# Sequence substitutions in a minibinder against a Gammaproteobacteria thioesterase domain-containing protein

The target is a thioesterase domain-containing protein from Gammaproteobacteria.

Target sequence: MTSIWKQNTNLAKLNNHRSAGLGDMLDIKIVGRGVNWLLAEMPIAAKHKQPFGIVHGGATAALAETVASVAGWLCVDVKTQAAVGLELNINHLRAVTRGVLTAKATAIHIGRLTQVWQIDIYNLEFKQVSTARLTITVTAKLRDRN

Starting design, a 76-residue minibinder: MNEFEELEKLAKKTKSGKEEDKKAFFDALLEFAKDNGMNAVHPIFIALKDIFDAEAIEKGYKDYSAELEKELEKRK

Backbone model:
Amino acid sequence: MTSIWKQNTNLAKLNNHRSAGLGDMLDIKIVGRGVNWLLAEMPIAAKHKQPFGIVHGGATAALAETVASVAGWLCVDVKTQAAVGLELNINHLRAVTRGVLTAKATAIHIGRLTQVWQIDIYNLEFKQVSTARLTITVTAKLRDRN
Amino acid sequence: MNEFEELEKLAKKTKSGKEEDKKAFFDALLEFAKDNGMNAVHPIFIALKDIFDAEAIEKGYKDYSAELEKELEKRK
């Protein structure tokens, strides 16, 4: 059985590619990869919080989208394909005010045209904070010179 | 196989209850902690939580972490 991962990279390079983007602005780091999963962390700071001191659901959603989008990108041939998010649904199950959020994206389906990822997010006490699903569309890349 | 794939394989084997399988997982986790620091251990337990008893995962994390810190201290 062949690996779902089509890119040979390490976590340091993967995190460096994300410099100056939303993931970097939110302090999201990729911290692990298994046979069919990718893991990210987001340490909580004031910038992640809504006015009443709870982590904003949008920040948590950005974490879910990011880990699954990176995982999906690792599963395509970047010379000929792009992985583009199509739909994210997320349910916020537990309020969080401090600590670190850990997101695990697990492959449900890796097809030629579509991918489906399950994302589960946990706090430092191992309690589930959110559950999400991301659908990715795999598209052909356009030529650069046009 | 990357180090996370090896950790996942060894963690699954601990379901046997055999001490040799538990030691193999601990030894691999110790090497991971040496290379990456103790802060990297928590997310490993998140990644592998479906292998462990959900009610015991936090206690397991605490017990493994305490033993890892002891072993790392011996190697100062």
């Amino acid at each position: 059985m062949t690996s779902i991962w089509k890119q040979n990279t390490n976590l340091a390079k993967l995190n460096n590619h994300r410099s100056a983007g939303l993931g970097d602005m939110l302090d999201i780091k990729i911290v692990g990869r298994g046979v069919n999963w990718l893991l990210a962390e987001m340490p909580i700071a004031a910038k992640h919080k809504q006015p009443f001191g709870i982590v904003h659901g949008g920040a948590t959603a950005a974490l879910a989208e990011t880990v699954a989008s990176v995982a999906g990108w690792l599963c395509v041939d970047v010379k000929t394909q792009a992985a583009v998010g199509l739909e994210l649904n997320i349910n916020h199950l537990r309020a969080v005010t401090r600590g670190v959020l850990t997101a695990k994206a697990t492959a449900i389906h890796i097809g030629r045209l579509t991918q489906v990822w399950q994302i589960d997010i946990y706090n430092l006490e191992f309690k589930q904070v959110s559950t999400a699903r991301l659908t990715i569309t795999v598209t052909a890349k356009l030529r650069d010179r046009n | 196989m990357n180090e996370f794939e090896e950790l996942e394989k060894l963690a699954k084997k601990t379901k046997s209850g055999k001490e040799e399988d538990k030691k193999a997982f601990f030894d691999a986790l110790l090497e991971f902690a040496k290379d990456n620091g103790m802060n990297a251990v928590h997310p490993i337990f998140i990644a592998l939580k479906d292998i462990f008893d959900a009610e015991a995962i936090e206690k397991g994390y605490k017990d493994y972490s305490a033993e890892l810190e002891k072993e790392l201290e011996k190697r100062k």

The structures described here, and the direction of every change in binding, were computed and have not been confirmed by measurement.

## 1. Isoleucine 46 to valine with lysine 49 to phenylalanine

Round 1 made two substitutions on the binder's third helix: isoleucine 46 to valine and lysine 49 to phenylalanine. Together they were predicted to be beneficial, and both were carried into the working design. Binder Ile46 had lain against target Thr102, Tyr122 and Phe126, and the smaller Val46 kept all three contacts. Lys49 had touched only Tyr122, whereas Phe49 reached both Tyr122 and Phe126. Elsewhere, binder Glu58 gained a salt bridge with target Lys127, and binder Ala47 lost its contact with Leu39. A likely reason is that an aromatic side chain suits this aromatic patch of the target better than a charged lysine, although the pair was not separated.

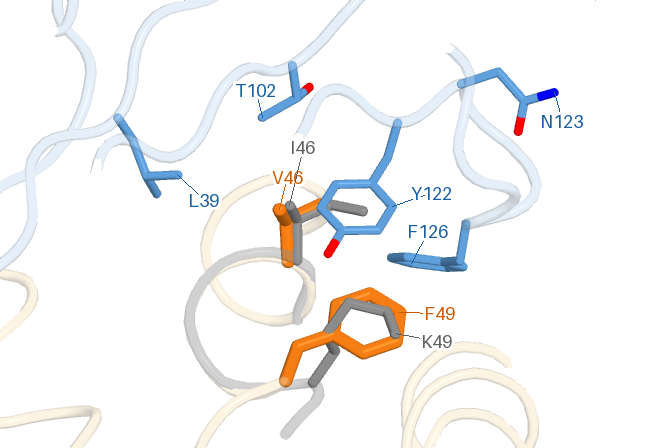
Isoleucine 46 to valine and lysine 49 to phenylalanine near target Thr102, Tyr122 and Phe126, with the old side chains in gray, the new ones in orange and the target's residues in blue. Throughout, dashed lines are the polar contacts of just the one model drawn; the text counts only contacts that most of the models share.

## 2. Asparagine 39 to tyrosine with histidine 42 to leucine

Round 2 changed asparagine 39 to tyrosine and histidine 42 to leucine, both on helix 3. The pair was predicted to be strongly deleterious, and the working design stayed as it was. Asn39 had made only a marginal contact with target Glu41. His42 had done more: its side chain hydrogen-bonded to the backbone of target Leu124 and rested against Leu124 and Phe126. With both substitutions in place, the model no longer positioned either residue reliably. Leucine cannot form a side-chain hydrogen bond, which may have contributed, but the share owed to Tyr39 is unknown.

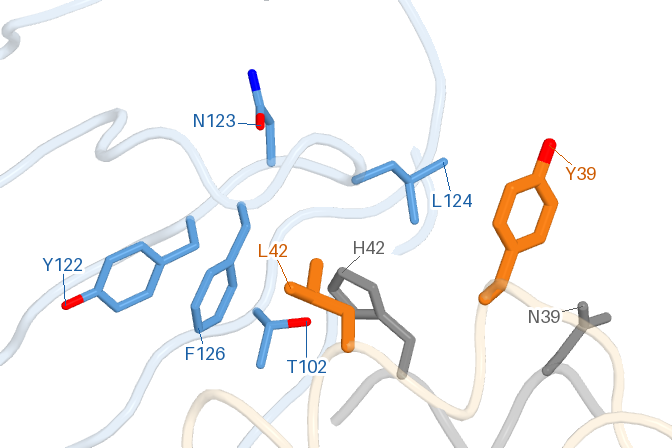
Histidine 42 to leucine and asparagine 39 to tyrosine, drawn with target Tyr122, Leu124 and Phe126.

## 3. Histidine 42 to aspartate

In round 3, histidine 42 alone became aspartate. Predicted affinity decreased by a large margin, so histidine was retained. The working design's His42 held the backbone of target Leu124 through a hydrogen bond and also covered Leu124 and Phe126. Asp42 had no dependable placement against the target. The probable difficulty is that a small, negatively charged side chain is a poor replacement for an aromatic ring beside leucine and phenylalanine.

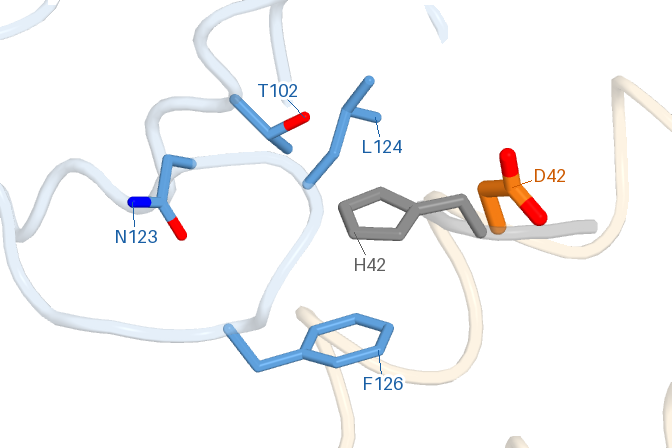
Histidine 42 to aspartate, drawn with target Leu124 and Phe126.

## 4. Asparagine 2 to tyrosine with histidine 42 to isoleucine

Round 4 combined asparagine 2 to tyrosine, in the binder's N-terminal loop, with histidine 42 to isoleucine on helix 3. The double variant underperformed the working design in silico and was not carried forward. Asn2 had used its side chain to hydrogen-bond to the backbone of target Arg33, while Tyr2 found no lasting partner. Ile42 still touched Leu124 and Phe126 but lost histidine's hydrogen bond to the Leu124 backbone. Binder Phe4 also gave up its contact with target Val31. Two lost hydrogen bonds offer a plausible explanation, though the round cannot say which mattered more.

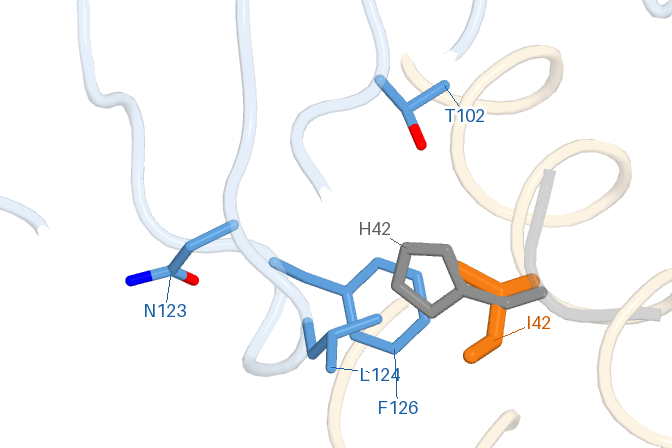
Histidine 42 to isoleucine, drawn with target Leu124 and Phe126.

## 5. Aspartate 50 to tryptophan

Round 5 replaced aspartate 50, on helix 3, with tryptophan. This was predicted to diminish binding severely, and Asp50 remained. In the working design, Asp50 formed a salt bridge with target Lys104. Trp50 kept no more than a glancing contact with that lysine. The inference is straightforward: tryptophan carries no negative charge with which to pair the lysine's positive one.

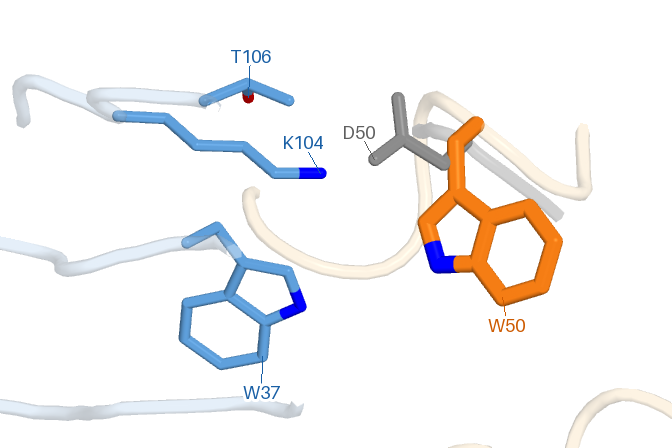
Aspartate 50 to tryptophan, drawn with target Trp37, Lys104 and Thr106.

## 6. Proline 43 to phenylalanine with alanine 47 to aspartate

In round 6, proline 43 became phenylalanine and alanine 47 became aspartate, one helical turn apart on helix 3. The combination was predicted to be strongly deleterious and was dropped. Pro43 had sat against target Val31 and Glu41. Ala47 had rested on Trp37, and its backbone had hydrogen-bonded to Lys104. Neither new residue was placed with any certainty. A charged aspartate in alanine's position beside Trp37 may have been unwelcome, as may the much larger side chain at 43, but the two effects cannot be separated.

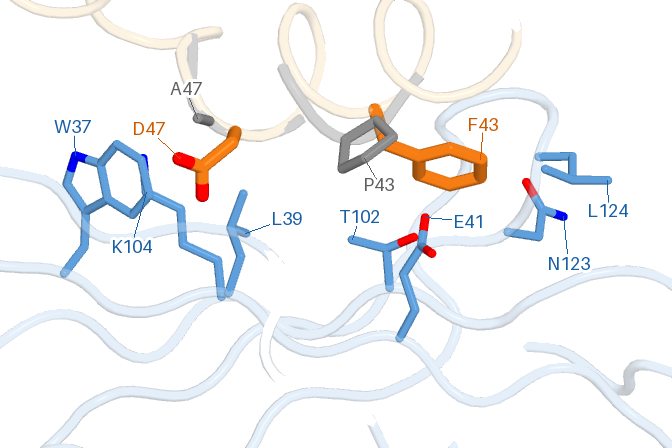
Proline 43 to phenylalanine and alanine 47 to aspartate, laid onto the earlier design's pose, with target Trp37, Glu41 and Lys104.

## 7. Valine 46 to isoleucine with phenylalanine 49 to histidine

Round 7 returned valine 46 to the original isoleucine and changed phenylalanine 49 to histidine. The pair was predicted to be deleterious, so Val46 and Phe49 stayed. Ile46 made the same contacts as Val46, with Thr102, Tyr122 and Phe126 of the target. His49 kept Tyr122 but lost Phe126. Ala47 regained target Leu39, while Phe4 lost Val31 and the salt bridge between binder Glu58 and target Lys127 disappeared. Histidine is more polar than phenylalanine, which may explain the weaker hold on this aromatic patch, but Ile46 could also have contributed.

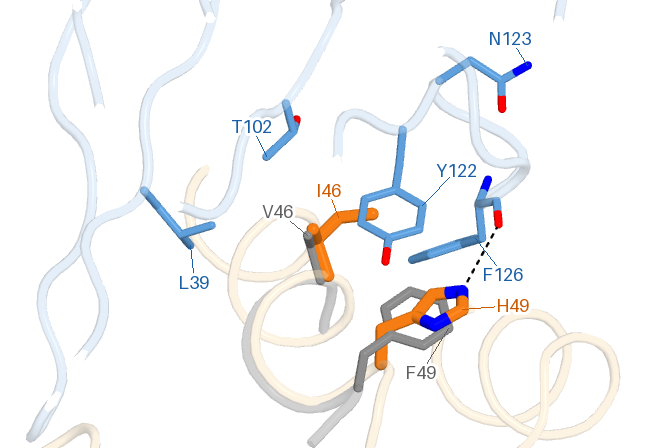
Valine 46 to isoleucine and phenylalanine 49 to histidine, drawn with target Thr102, Tyr122 and Phe126.

## 8. Methionine 1 to serine with phenylalanine 49 to tryptophan

Round 8 paired methionine 1 to serine, at the start of the N-terminal loop, with phenylalanine 49 to tryptophan on helix 3. Predicted affinity decreased, and neither substitution was adopted. Met1 had only grazed target Thr9, and Ser1 had no stable contact at all. Trp49 still covered Tyr122 and Phe126, as Phe49 had. The clearer loss lay elsewhere, where Asn2 no longer hydrogen-bonded to the backbone of target Arg33. With both ends of the change made at once, the source of that loss could not be assigned here.

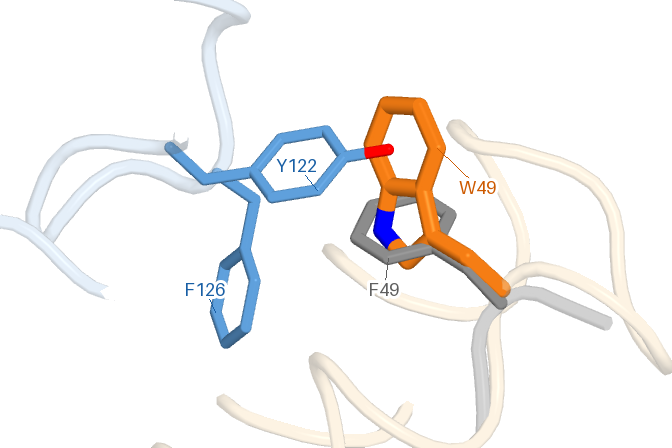
Phenylalanine 49 to tryptophan, drawn with target Tyr122 and Phe126.

## 9. Tyrosine 61 to threonine

Round 9 changed tyrosine 61, on helix 4, to threonine. The variant fell far behind the working design in silico, and the tyrosine was kept. Tyr61 had lain against target Phe126, whereas Thr61 could not be placed reliably. Threonine is small and has no aromatic ring, so it probably could not replace the surface that tyrosine offered to the phenylalanine.

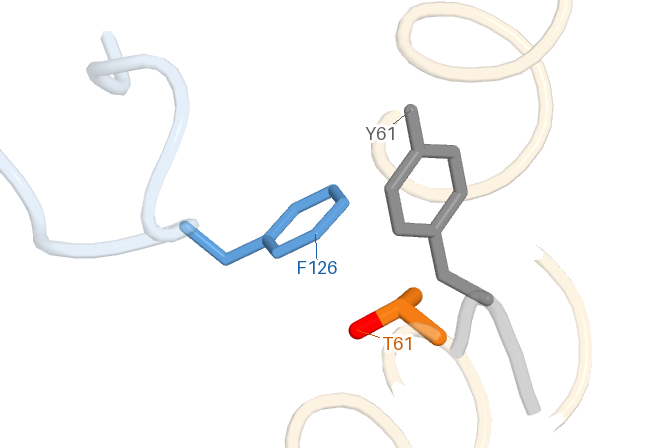
Tyrosine 61 to threonine, drawn with target Phe126.

## 10. Tyrosine 61 to methionine

The same position was tested again in round 10, this time as tyrosine 61 to methionine. The substitution was predicted to be strongly deleterious, and Tyr61 was again retained. Its contact with target Phe126 was once more replaced by an uncertain placement. Methionine is long and hydrophobic, so greasy bulk alone appears not to be enough here. Taken with the threonine result, this suggests that the aromatic ring matters.

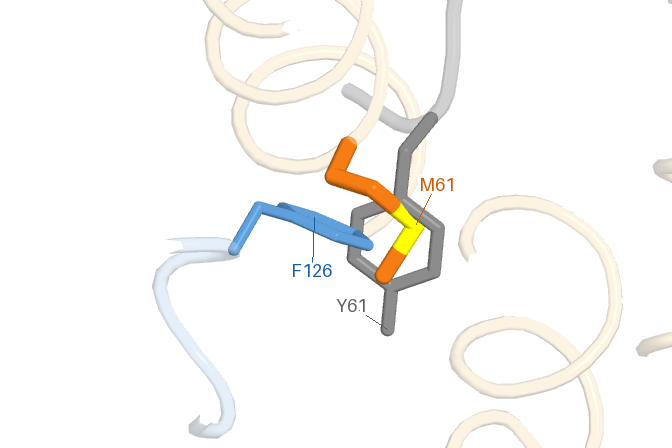
Tyrosine 61 to methionine, drawn with target Phe126.

## 11. Histidine 42 to glutamine with glutamate 58 to aspartate

Round 11 joined histidine 42 to glutamine, on helix 3, with glutamate 58 to aspartate, on helix 4. Binding was predicted to diminish, and the working design was unchanged. Gln42 kept its contacts with target Leu124 and Phe126 but not the hydrogen bond to the Leu124 backbone. Glu58 had touched Phe126 and formed a salt bridge with Lys127; Asp58 only skimmed Glu125 and Phe126. Aspartate has the same charge as glutamate but is shorter, which may have put Lys127 out of reach. How the loss divided between the two positions is unresolved.

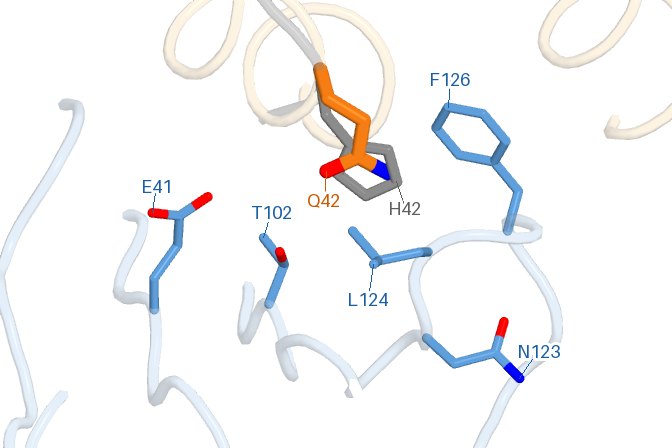
Histidine 42 to glutamine, drawn with target Leu124 and Phe126.

## 12. Phenylalanine 49 to tryptophan

Round 12 tested phenylalanine 49 to tryptophan by itself. It was predicted to be deleterious, and Phe49 stayed. Trp49 again touched both Tyr122 and Phe126, and Asn2 again lost its hydrogen bond to the backbone of target Arg33. Since Met1 was intact this time, the tryptophan was enough to produce both the drop and that loss. Its larger size may have shifted the predicted fit slightly, though the local contacts do not show how.

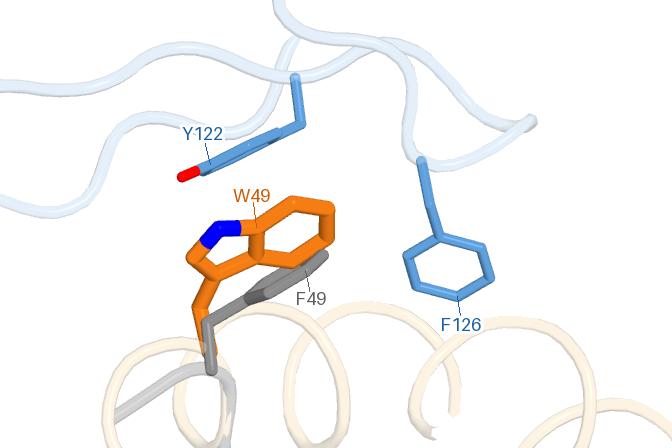
Phenylalanine 49 to tryptophan as a single substitution, drawn with target Tyr122 and Phe126.

## 13. Glutamate 8 to tyrosine with valine 46 to histidine

In round 13, glutamate 8 on helix 1 became tyrosine, and valine 46 on helix 3 became histidine. Predicted affinity decreased sharply, and both original residues were kept. Glu8 had hydrogen-bonded to target Trp37 and rested against it, while Val46 had filled the space beside Thr102, Tyr122 and Phe126. Neither replacement was positioned with confidence. Histidine is larger and more polar than valine, which may suit that pocket poorly, but the loss of Glu8 could be equally responsible.

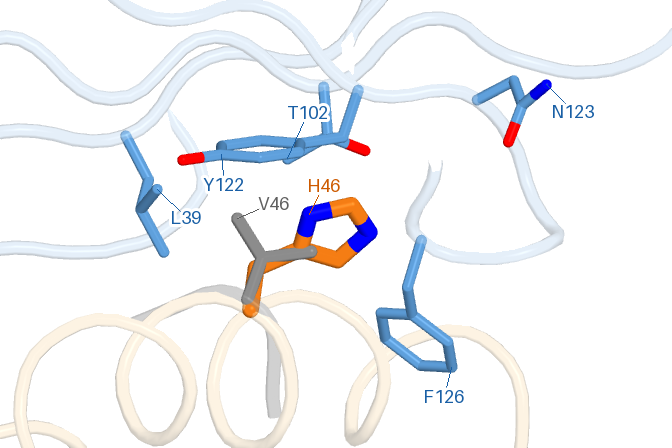
Valine 46 to histidine, laid onto the earlier design's pose, with target Thr102, Tyr122 and Phe126.

## 14. Histidine 42 to methionine

Round 14 changed histidine 42 to methionine and nothing else. The variant was outperformed by the working design in silico, so histidine remained. Met42 preserved the contacts with target Leu124 and Phe126 but lost the hydrogen bond to the backbone of Leu124. This is the cleanest view of the position: hydrophobic contact survived, yet the prediction still worsened, which points to the polar contact as part of histidine's value.

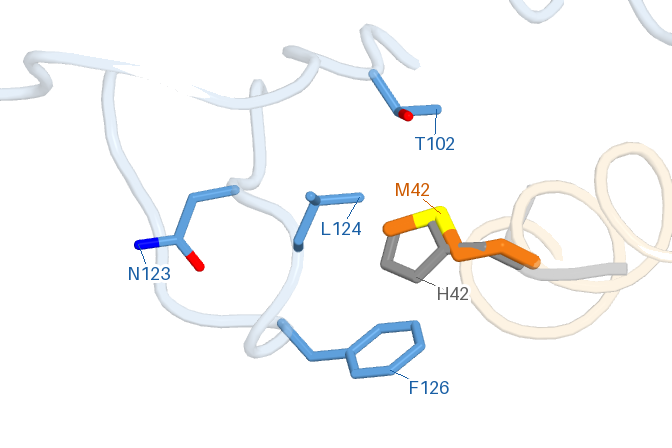
Histidine 42 to methionine, drawn with target Leu124 and Phe126.

## 15. Asparagine 39 to arginine with proline 43 to alanine

Round 15 introduced asparagine 39 to arginine and proline 43 to alanine, both on helix 3. Together they were predicted to boost binding, and both entered the working design. Asn39 had hardly met target Glu41; Arg39 formed a salt bridge with it and also touched Val100. Ala43 made lighter contact than Pro43, with slight touches on Val31, Leu39 and Glu41. The opposite charges of arginine and glutamate offer a reasonable explanation, but the contribution of Ala43 was not isolated.

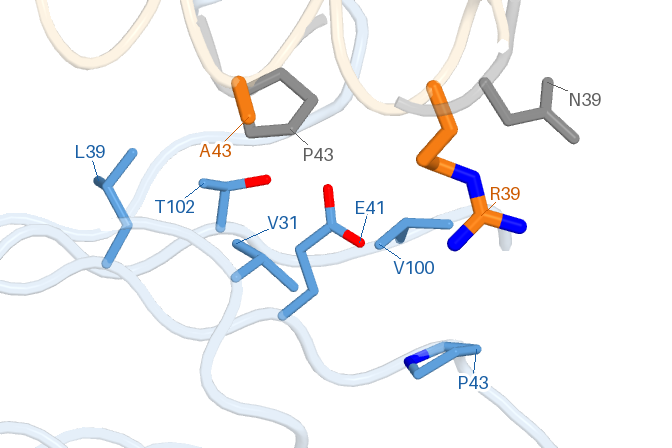
Asparagine 39 to arginine and proline 43 to alanine, drawn with target Val31, Leu39, Glu41 and Val100.

## 16. Isoleucine 44 to methionine

Round 16 replaced isoleucine 44, also on helix 3, with methionine. The substitution was predicted to be beneficial and was carried forward. Neither Ile44 nor Met44 had a lasting contact with the target, and no other contact changed. The interface therefore does not explain the gain. An effect within the binder itself is possible, but nothing here demonstrates one.

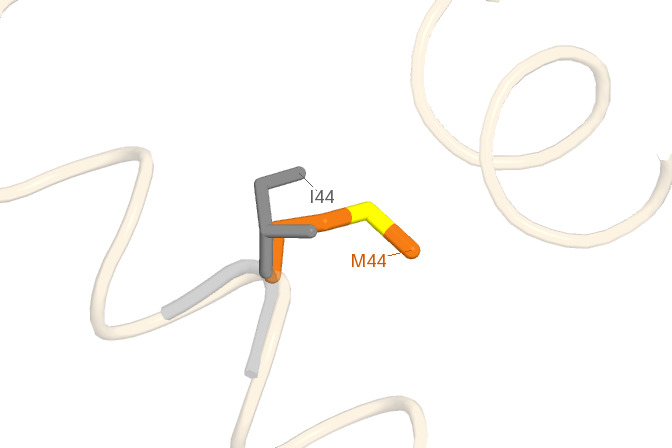
Isoleucine 44 to methionine, with no target residue close enough to be drawn.

## 17. Valine 46 to phenylalanine with isoleucine 57 to methionine

Round 17 combined valine 46 to phenylalanine, on helix 3, with isoleucine 57 to methionine, on helix 4. The pair was predicted to be strongly deleterious, and neither was kept. Phe46 retained Thr102, Tyr122 and Phe126 and added target Leu39, yet Met57 lost the contact that Ile57 had made with Phe126. Binder Arg39 also came away from Glu41. More contact at position 46 evidently did not compensate; the larger phenylalanine may have crowded its surroundings, though Met57 could have caused much of the loss.

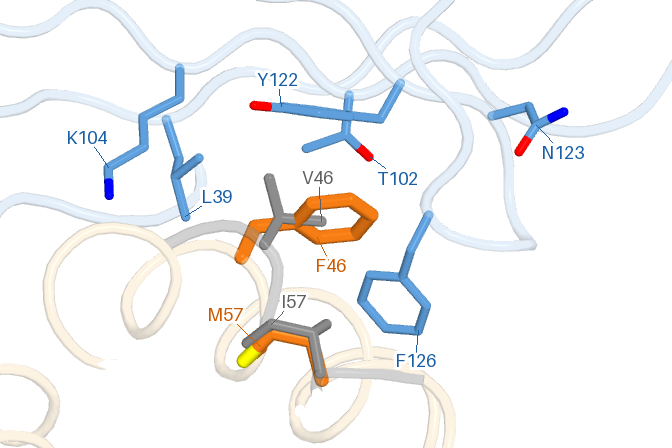
Valine 46 to phenylalanine and isoleucine 57 to methionine, drawn with target Leu39, Thr102, Tyr122 and Phe126.

## Final design and what the target favors

The best design overall was the one reached in round 16. It carries asparagine 39 to arginine, proline 43 to alanine, isoleucine 44 to methionine, isoleucine 46 to valine and lysine 49 to phenylalanine, and it is predicted to bind far better than the starting design.

Final design: MNEFEELEKLAKKTKSGKEEDKKAFFDALLEFAKDNGMRAVHAMFVALFDIFDAEAIEKGYKDYSAELEKELEKRK

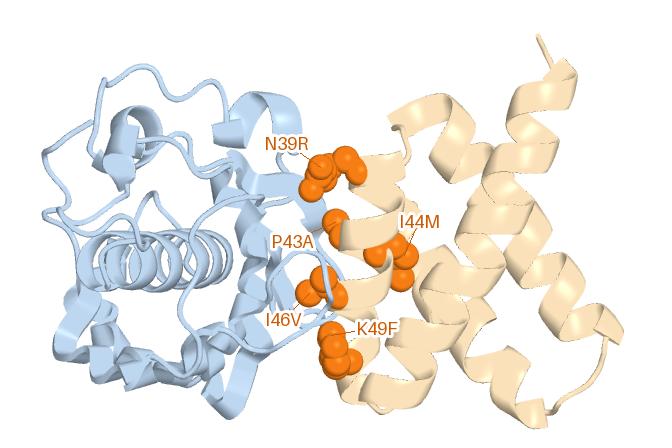
The whole final complex, with the target in pale blue, the binder in pale orange and the side chains that differ from the start as orange spheres.

The predictions favor a binder that surrounds target Phe126 with hydrophobic and aromatic side chains while meeting the polar groups around it. Position 61 wants tyrosine: threonine and methionine each failed badly there on their own. Position 49 favors phenylalanine over tryptophan, and probably over lysine and histidine, which were compared only in pairs. At position 46, a compact valine beside Thr102, Tyr122 and Phe126 is the best-supported choice, although every alternative was tested alongside another change.

Position 42 calls for histidine, which combines contact with Leu124 and Phe126 and a hydrogen bond to the Leu124 backbone. Methionine and aspartate were worse alone, and leucine, isoleucine and glutamine were worse in company.

Charge should be matched to the target. Asp50 pairs with Lys104, and losing it to tryptophan was costly. Glu58 pairs with Lys127, and Arg39 lies against Glu41, though its salt bridge from round 15 does not persist in the final model. Both of these rest on paired substitutions. Asn2 and Glu8 add hydrogen bonds to the Arg33 backbone and to Trp37, and are best left alone.

The predictions advise against acidic or bulky newcomers at positions 47 and 43, where small alanines now sit, with the caution that those changes were tried together. Finally, Met44 is a reminder that a predicted gain can arise without any visible contact, and should be kept without a claimed mechanism.